# Mutations in a minibinder against a DUF1801 domain-containing protein

The target is the DUF1801 domain-containing protein of Agromyces mariniharenae.

Target sequence: MGEMSDYIAGLEEPERDLIERIRARAVSLVPEAVEGVSYGMPALRYRDSPLLSLMSTKDHIGLYPFSPEVVSSVQGELEGWSWSKGTIRFTPEHPLPESLVDRIILLRRDQIDAAKKR

Starting binder: DEEEEEIREFKAYLEDLAEEVNEVRAKAKEEGSEEIKENLKYTEEDYNFLLKLYKKMVRRYEEKKKKQ

Backbone model:
Amino acid sequence: MGEMSDYIAGLEEPERDLIERIRARAVSLVPEAVEGVSYGMPALRYRDSPLLSLMSTKDHIGLYPFSPEVVSSVQGELEGWSWSKGTIRFTPEHPLPESLVDRIILLRRDQIDAAKKR
Amino acid sequence: DEEEEEIREFKAYLEDLAEEVNEVRAKAKEEGSEEIKENLKYTEEDYNFLLKLYKKMVRRYEEKKKKQ
Repeated sequence: MGEMSDYIAGLEEPERDLIERIRARAVSLVPEAVEGVSYGMPALRYRDSPLLSLMSTKDHIGLYPFSPEVVSSVQGELEGWSWSKGTIRFTPEHPLPESLVDRIILLRRDQIDAAKKR
Repeated sequence: DEEEEEIREFKAYLEDLAEEVNEVRAKAKEEGSEEIKENLKYTEEDYNFLLKLYKKMVRRYEEKKKKQ
């Protein structure tokens, strides 16, 4: 069991189930991703770069794609959600659409791939 | 050293976020809507959370170097 899965296992519902579904989706989309720690957070890592982290706080779940550029790319789809350069914020009562989460994950994957091919 | 490189990358990432905090503070002071104030609150909280993690990472790295 990995660092991200260990973190998720310690959460209360409904956050635990929602975050686990996103983790599992990310692994399905990016099968080469591995669990680890990035920037002090439990995270999925891809080709030695941070791919995705989700952290539950008192007020929301924060999704961290480790890239202000990725957040900027999808900001037009974030009407109704709070966000900043490093974090997209949502709650179990107002979750991000699955297709938007998929796009965020794949944009970050593509960014990592582009950086490694240079 | 991979850990030292991550520390440098994390620092650069935080510098971008700090610039955003300053921009959102200025906007909140100028306009002051409840939406902007809430965004500032979370932007500051996210930055402070990550800064705390960064400082912890640096401290741990420096402690490892001493114990080599």

All structures and outcomes described here are computed predictions, not experimental measurements.

## K41R/F49L/L50K

In the starting binder, K41 forms a salt bridge with target D59, F49 rests on target M41, and L50 lies against target M41 and Y64. Predicted affinity decreases, so the starting design remains the current lead. R41 keeps the bridge, and K50 contacts target Y64 and hydrogen-bonds to T87. Neither K50 nor L49 covers target M41, a likely hydrophobic loss.

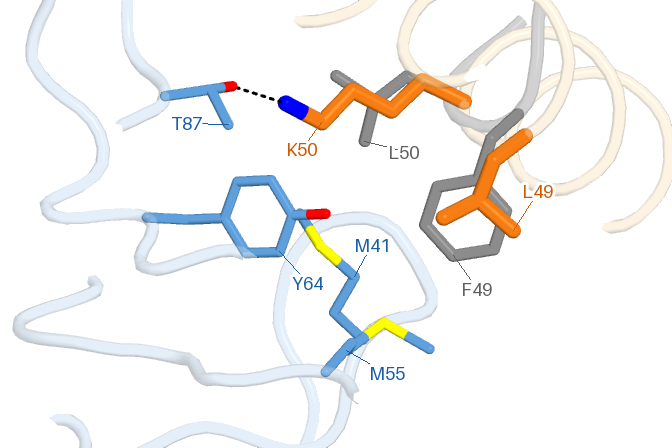
L50K and F49L near target M41, M55, Y64 and T87, with old side chains gray, new ones orange and target residues blue. In every panel, a dashed line is a polar contact in that particular model; the discussion ignores those that don't recur across predictions.

## E6D/Y13R/E20M

Binder E6 and E20 hydrogen-bond to the target backbone at Y39 and K85, respectively, while Y13 nestles among target Y39, F66 and P68. The variant is a far poorer predicted binder, with no reliable pose. Placing a charge among those rings may contribute, as may disturbing the backbone bonds.

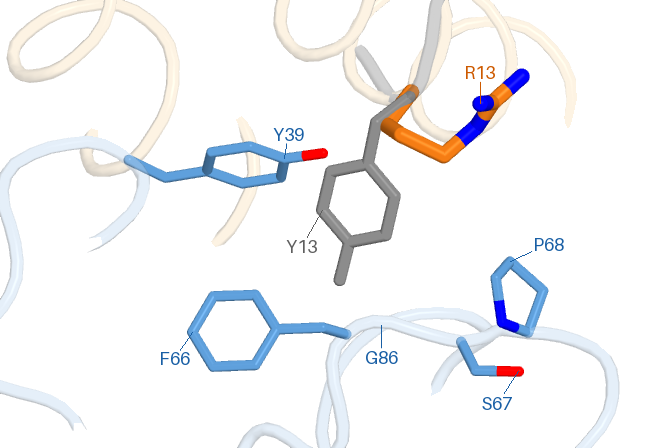
Y13R, overlaid on the earlier pose, with target Y39, F66, S67, P68 and G86.

## E6Q/K41R/L50A

These mutations alter E6, bonded to the backbone of target Y39; K41, paired with target D59; and L50, against target M41 and Y64. Predicted affinity decreases sharply. Q6 still meets Y39 but loses the bond, R41 only grazes D59, and A50 seems too short to reach the target. Binder Y13 also loses its ring contacts.

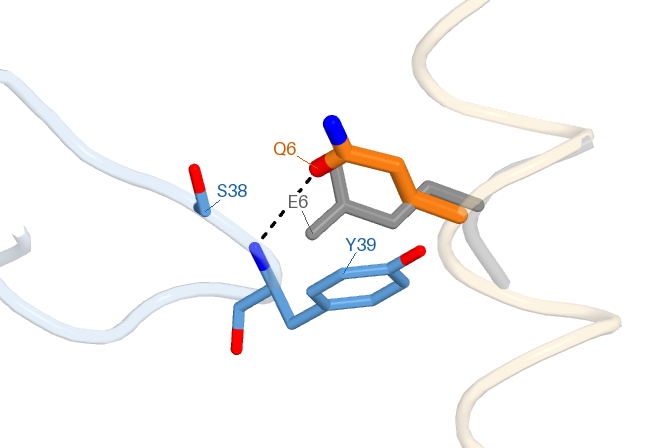
E6Q beside target S38 and Y39, with the old binder overlaid on the new pose.

## F10R/K41M/M57R

Binder F10 and M57 both contact target Y39, and K41 pairs with target D59. In silico, the variant underperforms badly. R10 stays against Y39, but R57 and binder E6 disengage from it, and methionine cannot keep the salt bridge. Arginines probably make poorer surroundings for this ring.

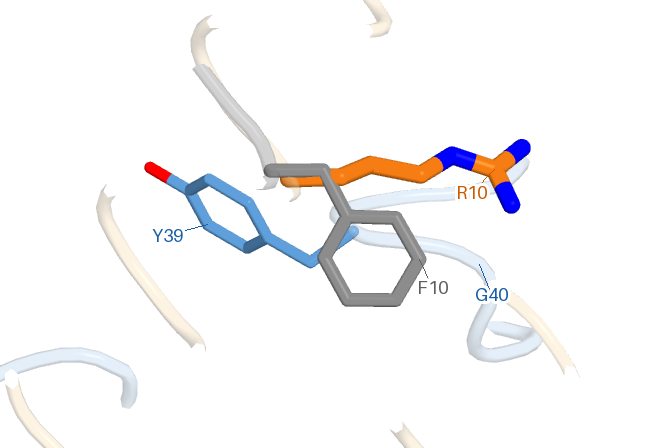
F10R beside target Y39 and G40, with the old binder overlaid on the new pose.

## E2K/E9A/E34A

Binder E2 and E34 have no lasting target contacts, and E9 only brushes target Y39. Predicted affinity is essentially unchanged, and the mutations are not retained. K2 gains a salt bridge with target D48, perhaps too exposed to water to add much.

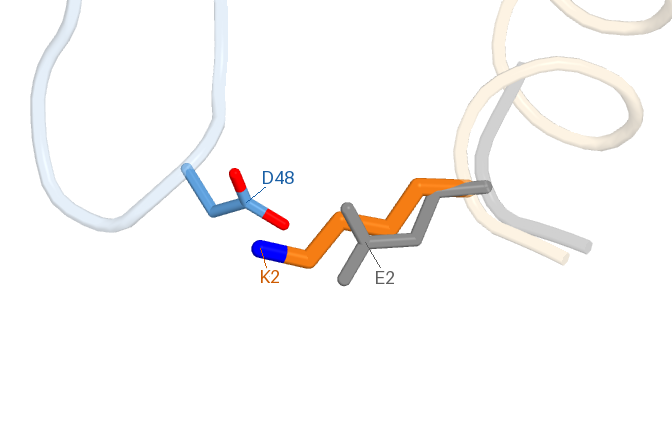
E2K with target D48.

## L17F/E20P/L53Y

Binder L17 and E20 lie against target K85, with E20 bonding to its backbone, while L53 covers target G40. This variant is a poorer predicted binder. F17 reaches target S84 and T87, and Y53 spans target G40, M41 and M55. P20, however, loses the backbone bond and may distort the first helix.

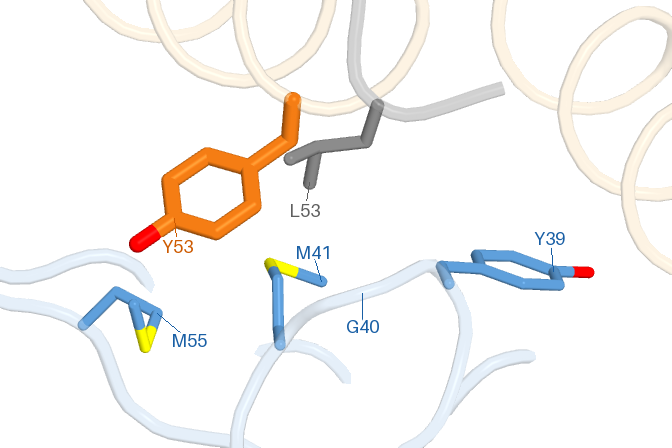
L53Y with target Y39, G40, M41 and M55.

## E9Y/E20Y/M57K

Target Y39 is touched lightly by binder E9 and more fully by M57, while E20 holds the target's S84–K85 loop. Predicted affinity decreases greatly, and no dependable pose emerges. Tyrosine may fit that loop poorly, but there are no contacts to confirm this.

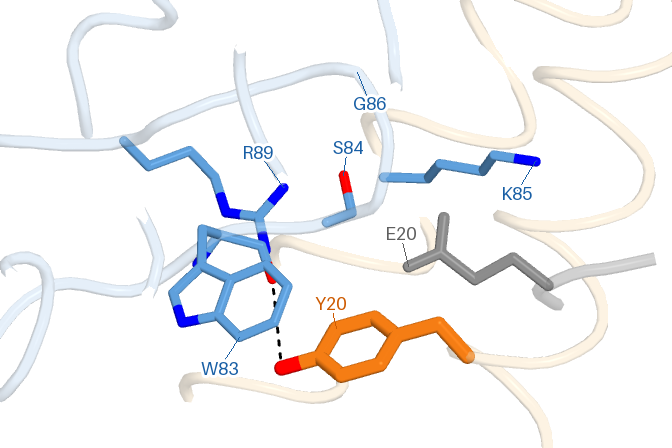
E20Y with target W83, S84, K85, G86 and R89.

## E6L/E20L/Y42V

Binder E6 and E20 both bond to target backbone, and Y42 leans on target D59, H60 and R89. The result is a much poorer predicted binder that cannot be placed with confidence. Leucine side chains cannot hydrogen-bond and valine lacks tyrosine's reach, so all three mutations may hurt.

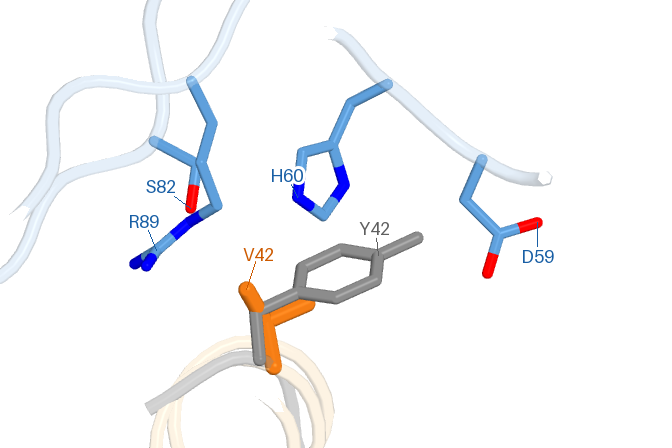
Y42V, overlaid on the earlier pose, with target D59, H60, S82 and R89.

## E6Y/D46N/F49P

Binder D46 hydrogen-bonds to target T87 and pairs with R89; E6 and F49 meet target Y39 and M41, respectively. The variant strongly underperforms in silico, leaving its pose uncertain. Asparagine removes the charge facing R89, and proline probably disrupts the second helix.

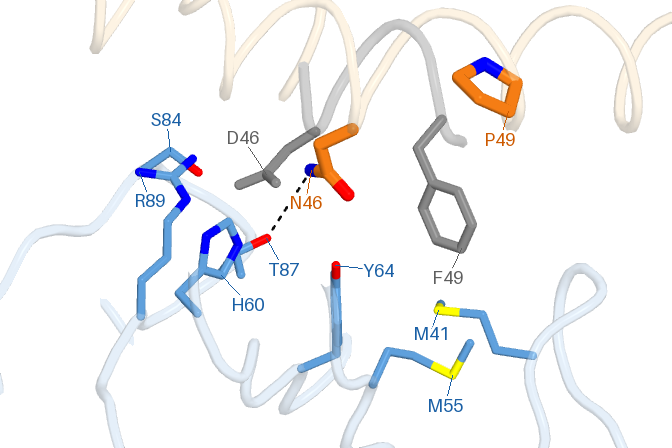
D46N and F49P with target M41, M55, H60, Y64, S84, T87 and R89.

## E6L/K41M/D46F

Hydrophobic residues replace E6, on target Y39, and K41 and D46, the partners of target D59 and R89. Predicted affinity decreases steeply. F46 settles against target M41, Y64 and G86, but L6 hardly reaches Y39 and the new methionine has no stable partner. The added nonpolar contact apparently cannot repay the lost polar bonds.

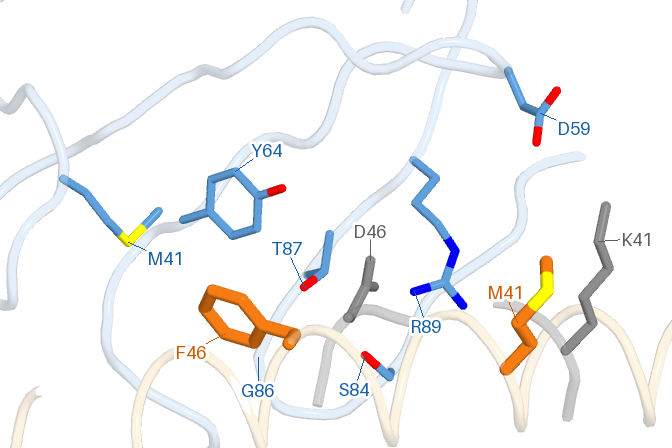
D46F and K41M with target M41, D59, Y64, S84, G86, T87 and R89.

## E9K/T43A/L50M

Binder E9 skims target Y39, T43 sits against target S84, and L50 covers target M41 and Y64. The variant underperforms in silico. K9 and M50 behave much like their predecessors, whereas A43 nearly loses S84. That gap may matter, as may the lost bond from binder Y13 to the backbone of target G86.

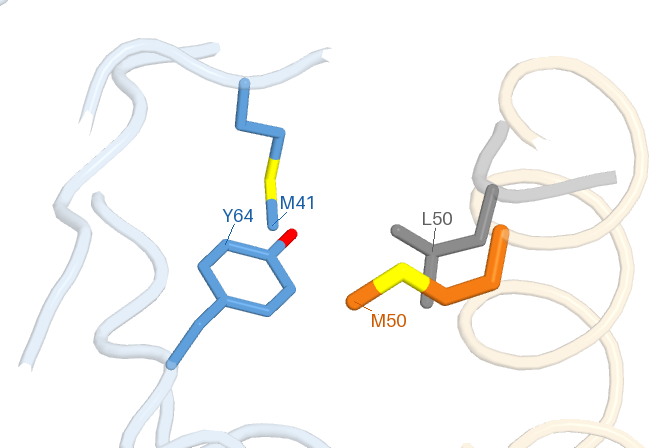
L50M with target M41 and Y64.

## F10H/F49R/L53F

Binder F10, F49 and L53 contact target Y39, M41 and G40, respectively. A large decrease in predicted affinity follows. H10 stays on Y39, R49 hydrogen-bonds to target Y64, and F53 spreads over target Y39–M41. Binder E6 and L17 lose their partners, suggesting that the first helix sits less well.

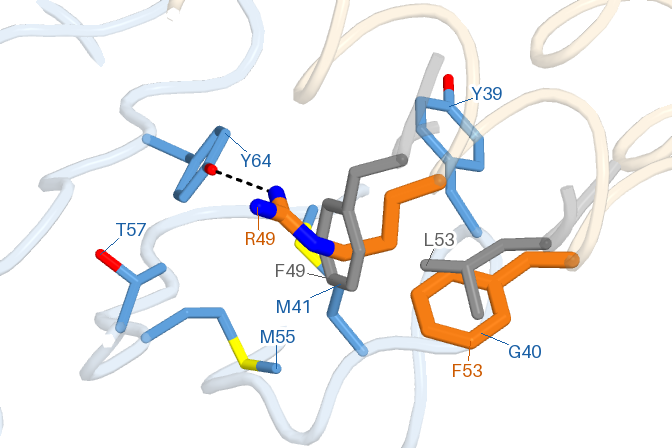
L53F and F49R with target Y39, G40, M41, M55, T57 and Y64.

## E45D/F49M/M57Q

Binder E45 lies near the like charge of target D59, while F49 and M57 rest on target M41 and Y39. Predicted affinity increases, and this variant becomes the current lead.

The mutated sites explain little: D45 remains near D59, and M49 and Q57 make only glancing contacts. The benefit may arise elsewhere, as binder E6 and E23 gain salt bridges with target R45 and K85, and T43 hydrogen-bonds to target S84, although binder Y13 loses contacts.

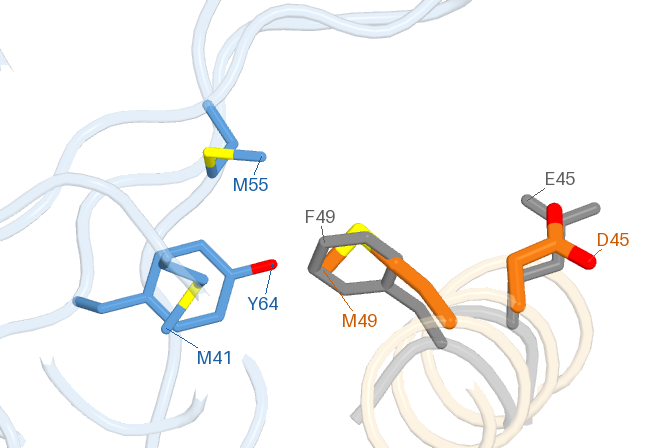
F49M and E45D with target M41, M55 and Y64.

## Y42D/M49F/L50F

In the current lead, Y42 lies against target D59, H60 and R89, M49 grazes target M41, M55 and Y64, and L50 touches target M41. The variant underperforms in silico by a wide margin. Both phenylalanines engage target M41 and Y64. D42 bonds to target S82 and R89 but abandons D59 and H60, and the salt bridges of binder E6 and E23 vanish. These losses plausibly outweigh the aromatic gains.

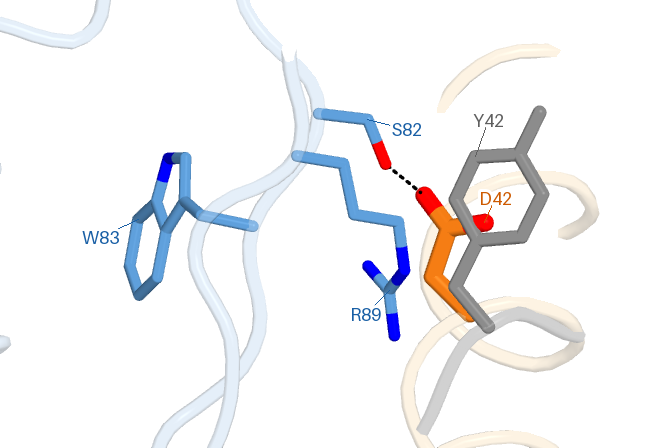
Y42D beside target S82, W83 and R89, with the old binder overlaid on the new pose.

## E9L/D46L/L53Q

Binder D46 now hydrogen-bonds to target Y64 and T87, while E9 brushes target Y39 and L53 covers target G40. Predicted affinity decreases markedly, and the model finds no trustworthy pose. A likely contributor is leucine's inability to satisfy the hydroxyls that D46 engages.

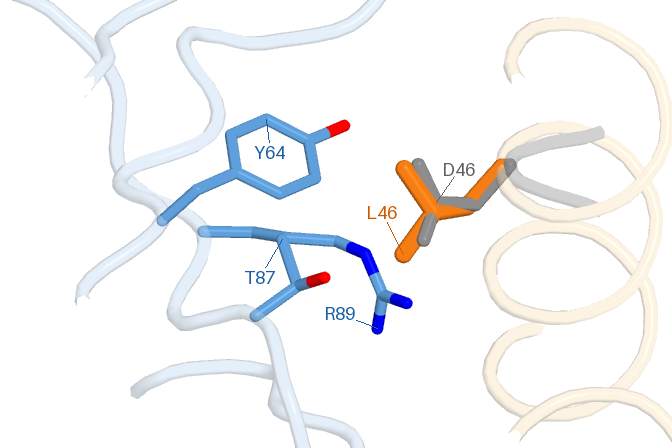
D46L, overlaid on the earlier pose, with target Y64, T87 and R89.

## E6V/E9M/Y13I

Binder E6 pairs with target R45, while Y13 and, faintly, E9 touch target Y39. This is a far poorer predicted binder. All the new side chains contact Y39, but the R45 bridge disappears and binder E20 and E23 release target K85. Aliphatic contact with Y39 seems an inadequate substitute.

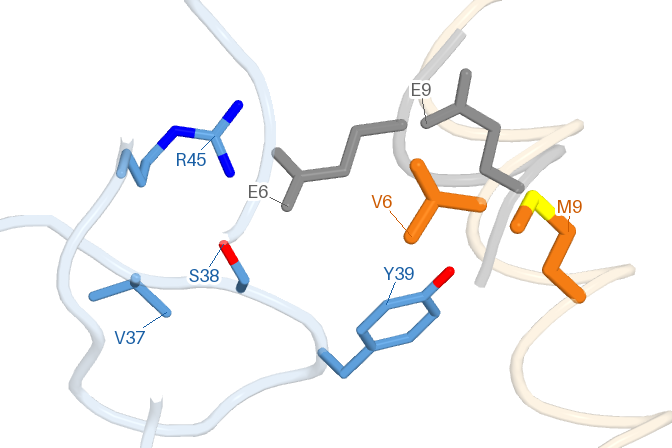
E6V and E9M with target V37, S38, Y39 and R45.

## E9P/L50F/L53N

Binder E9 scarcely meets target Y39, while L50 and L53 rest on target M41 and G40. The variant outperforms the current lead in silico and replaces it.

F50 spans target Y39, M41 and Y64, and N53 hydrogen-bonds to the Y39 backbone while still covering G40. P9 remains marginal, and binder Y13 regains target F66 and P68. Broader aromatic contact beside a new backbone bond probably helps, though no single mutation can be credited.

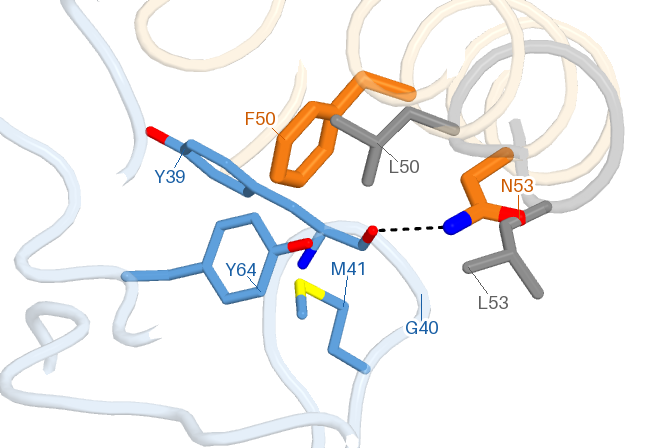
L53N and L50F with target Y39, G40, M41 and Y64.

## What the target wants from a binder

The best predicted binder carries E9P/E45D/F49M/L50F/L53N/M57Q, and its interface is modelled with confidence.

Final sequence: DEEEEEIRPFKAYLEDLAEEVNEVRAKAKEEGSEEIKENLKYTEDDYNMFLKNYKKQVRRYEEKKKKQ

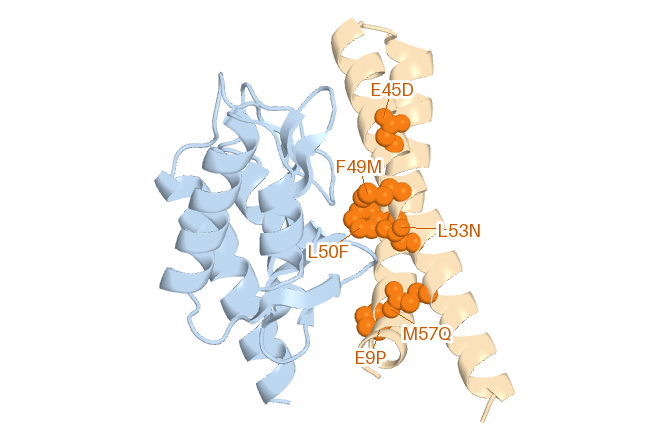
The final complex, with the target pale blue, the binder pale orange and side chains that differ from the start as orange spheres.

Because the mutations come in groups, preferences at single positions are inferences. On the binder's first helix, the predictions favor glutamate at 6, for target S38 and R45, and at 20, for the backbone of target K85. Between them, aromatic F10 and Y13 contact target Y39, with Y13 extending to F66 and P68.

On the second helix, they favor tyrosine at 42, against target D59, H60 and R89, and aspartate at 46, bonding to target Y64, T87 and R89. Binder T43 offers a hydroxyl to target S84. Hydrophobic M49 and F50 suit target M41 and Y64, while the small amide N53 reaches the neighboring loop's backbone. F50 does not, however, rescue the variant carrying Y42D.

The predictions disfavor trading the acids at 6, 20 and 46 for hydrophobic residues, replacing F10, Y13 or Y42, and putting positive charges at 49, 50 or 57. Proline is tolerated at peripheral position 9, but accompanies lower predicted affinity at interface positions 20 and 49.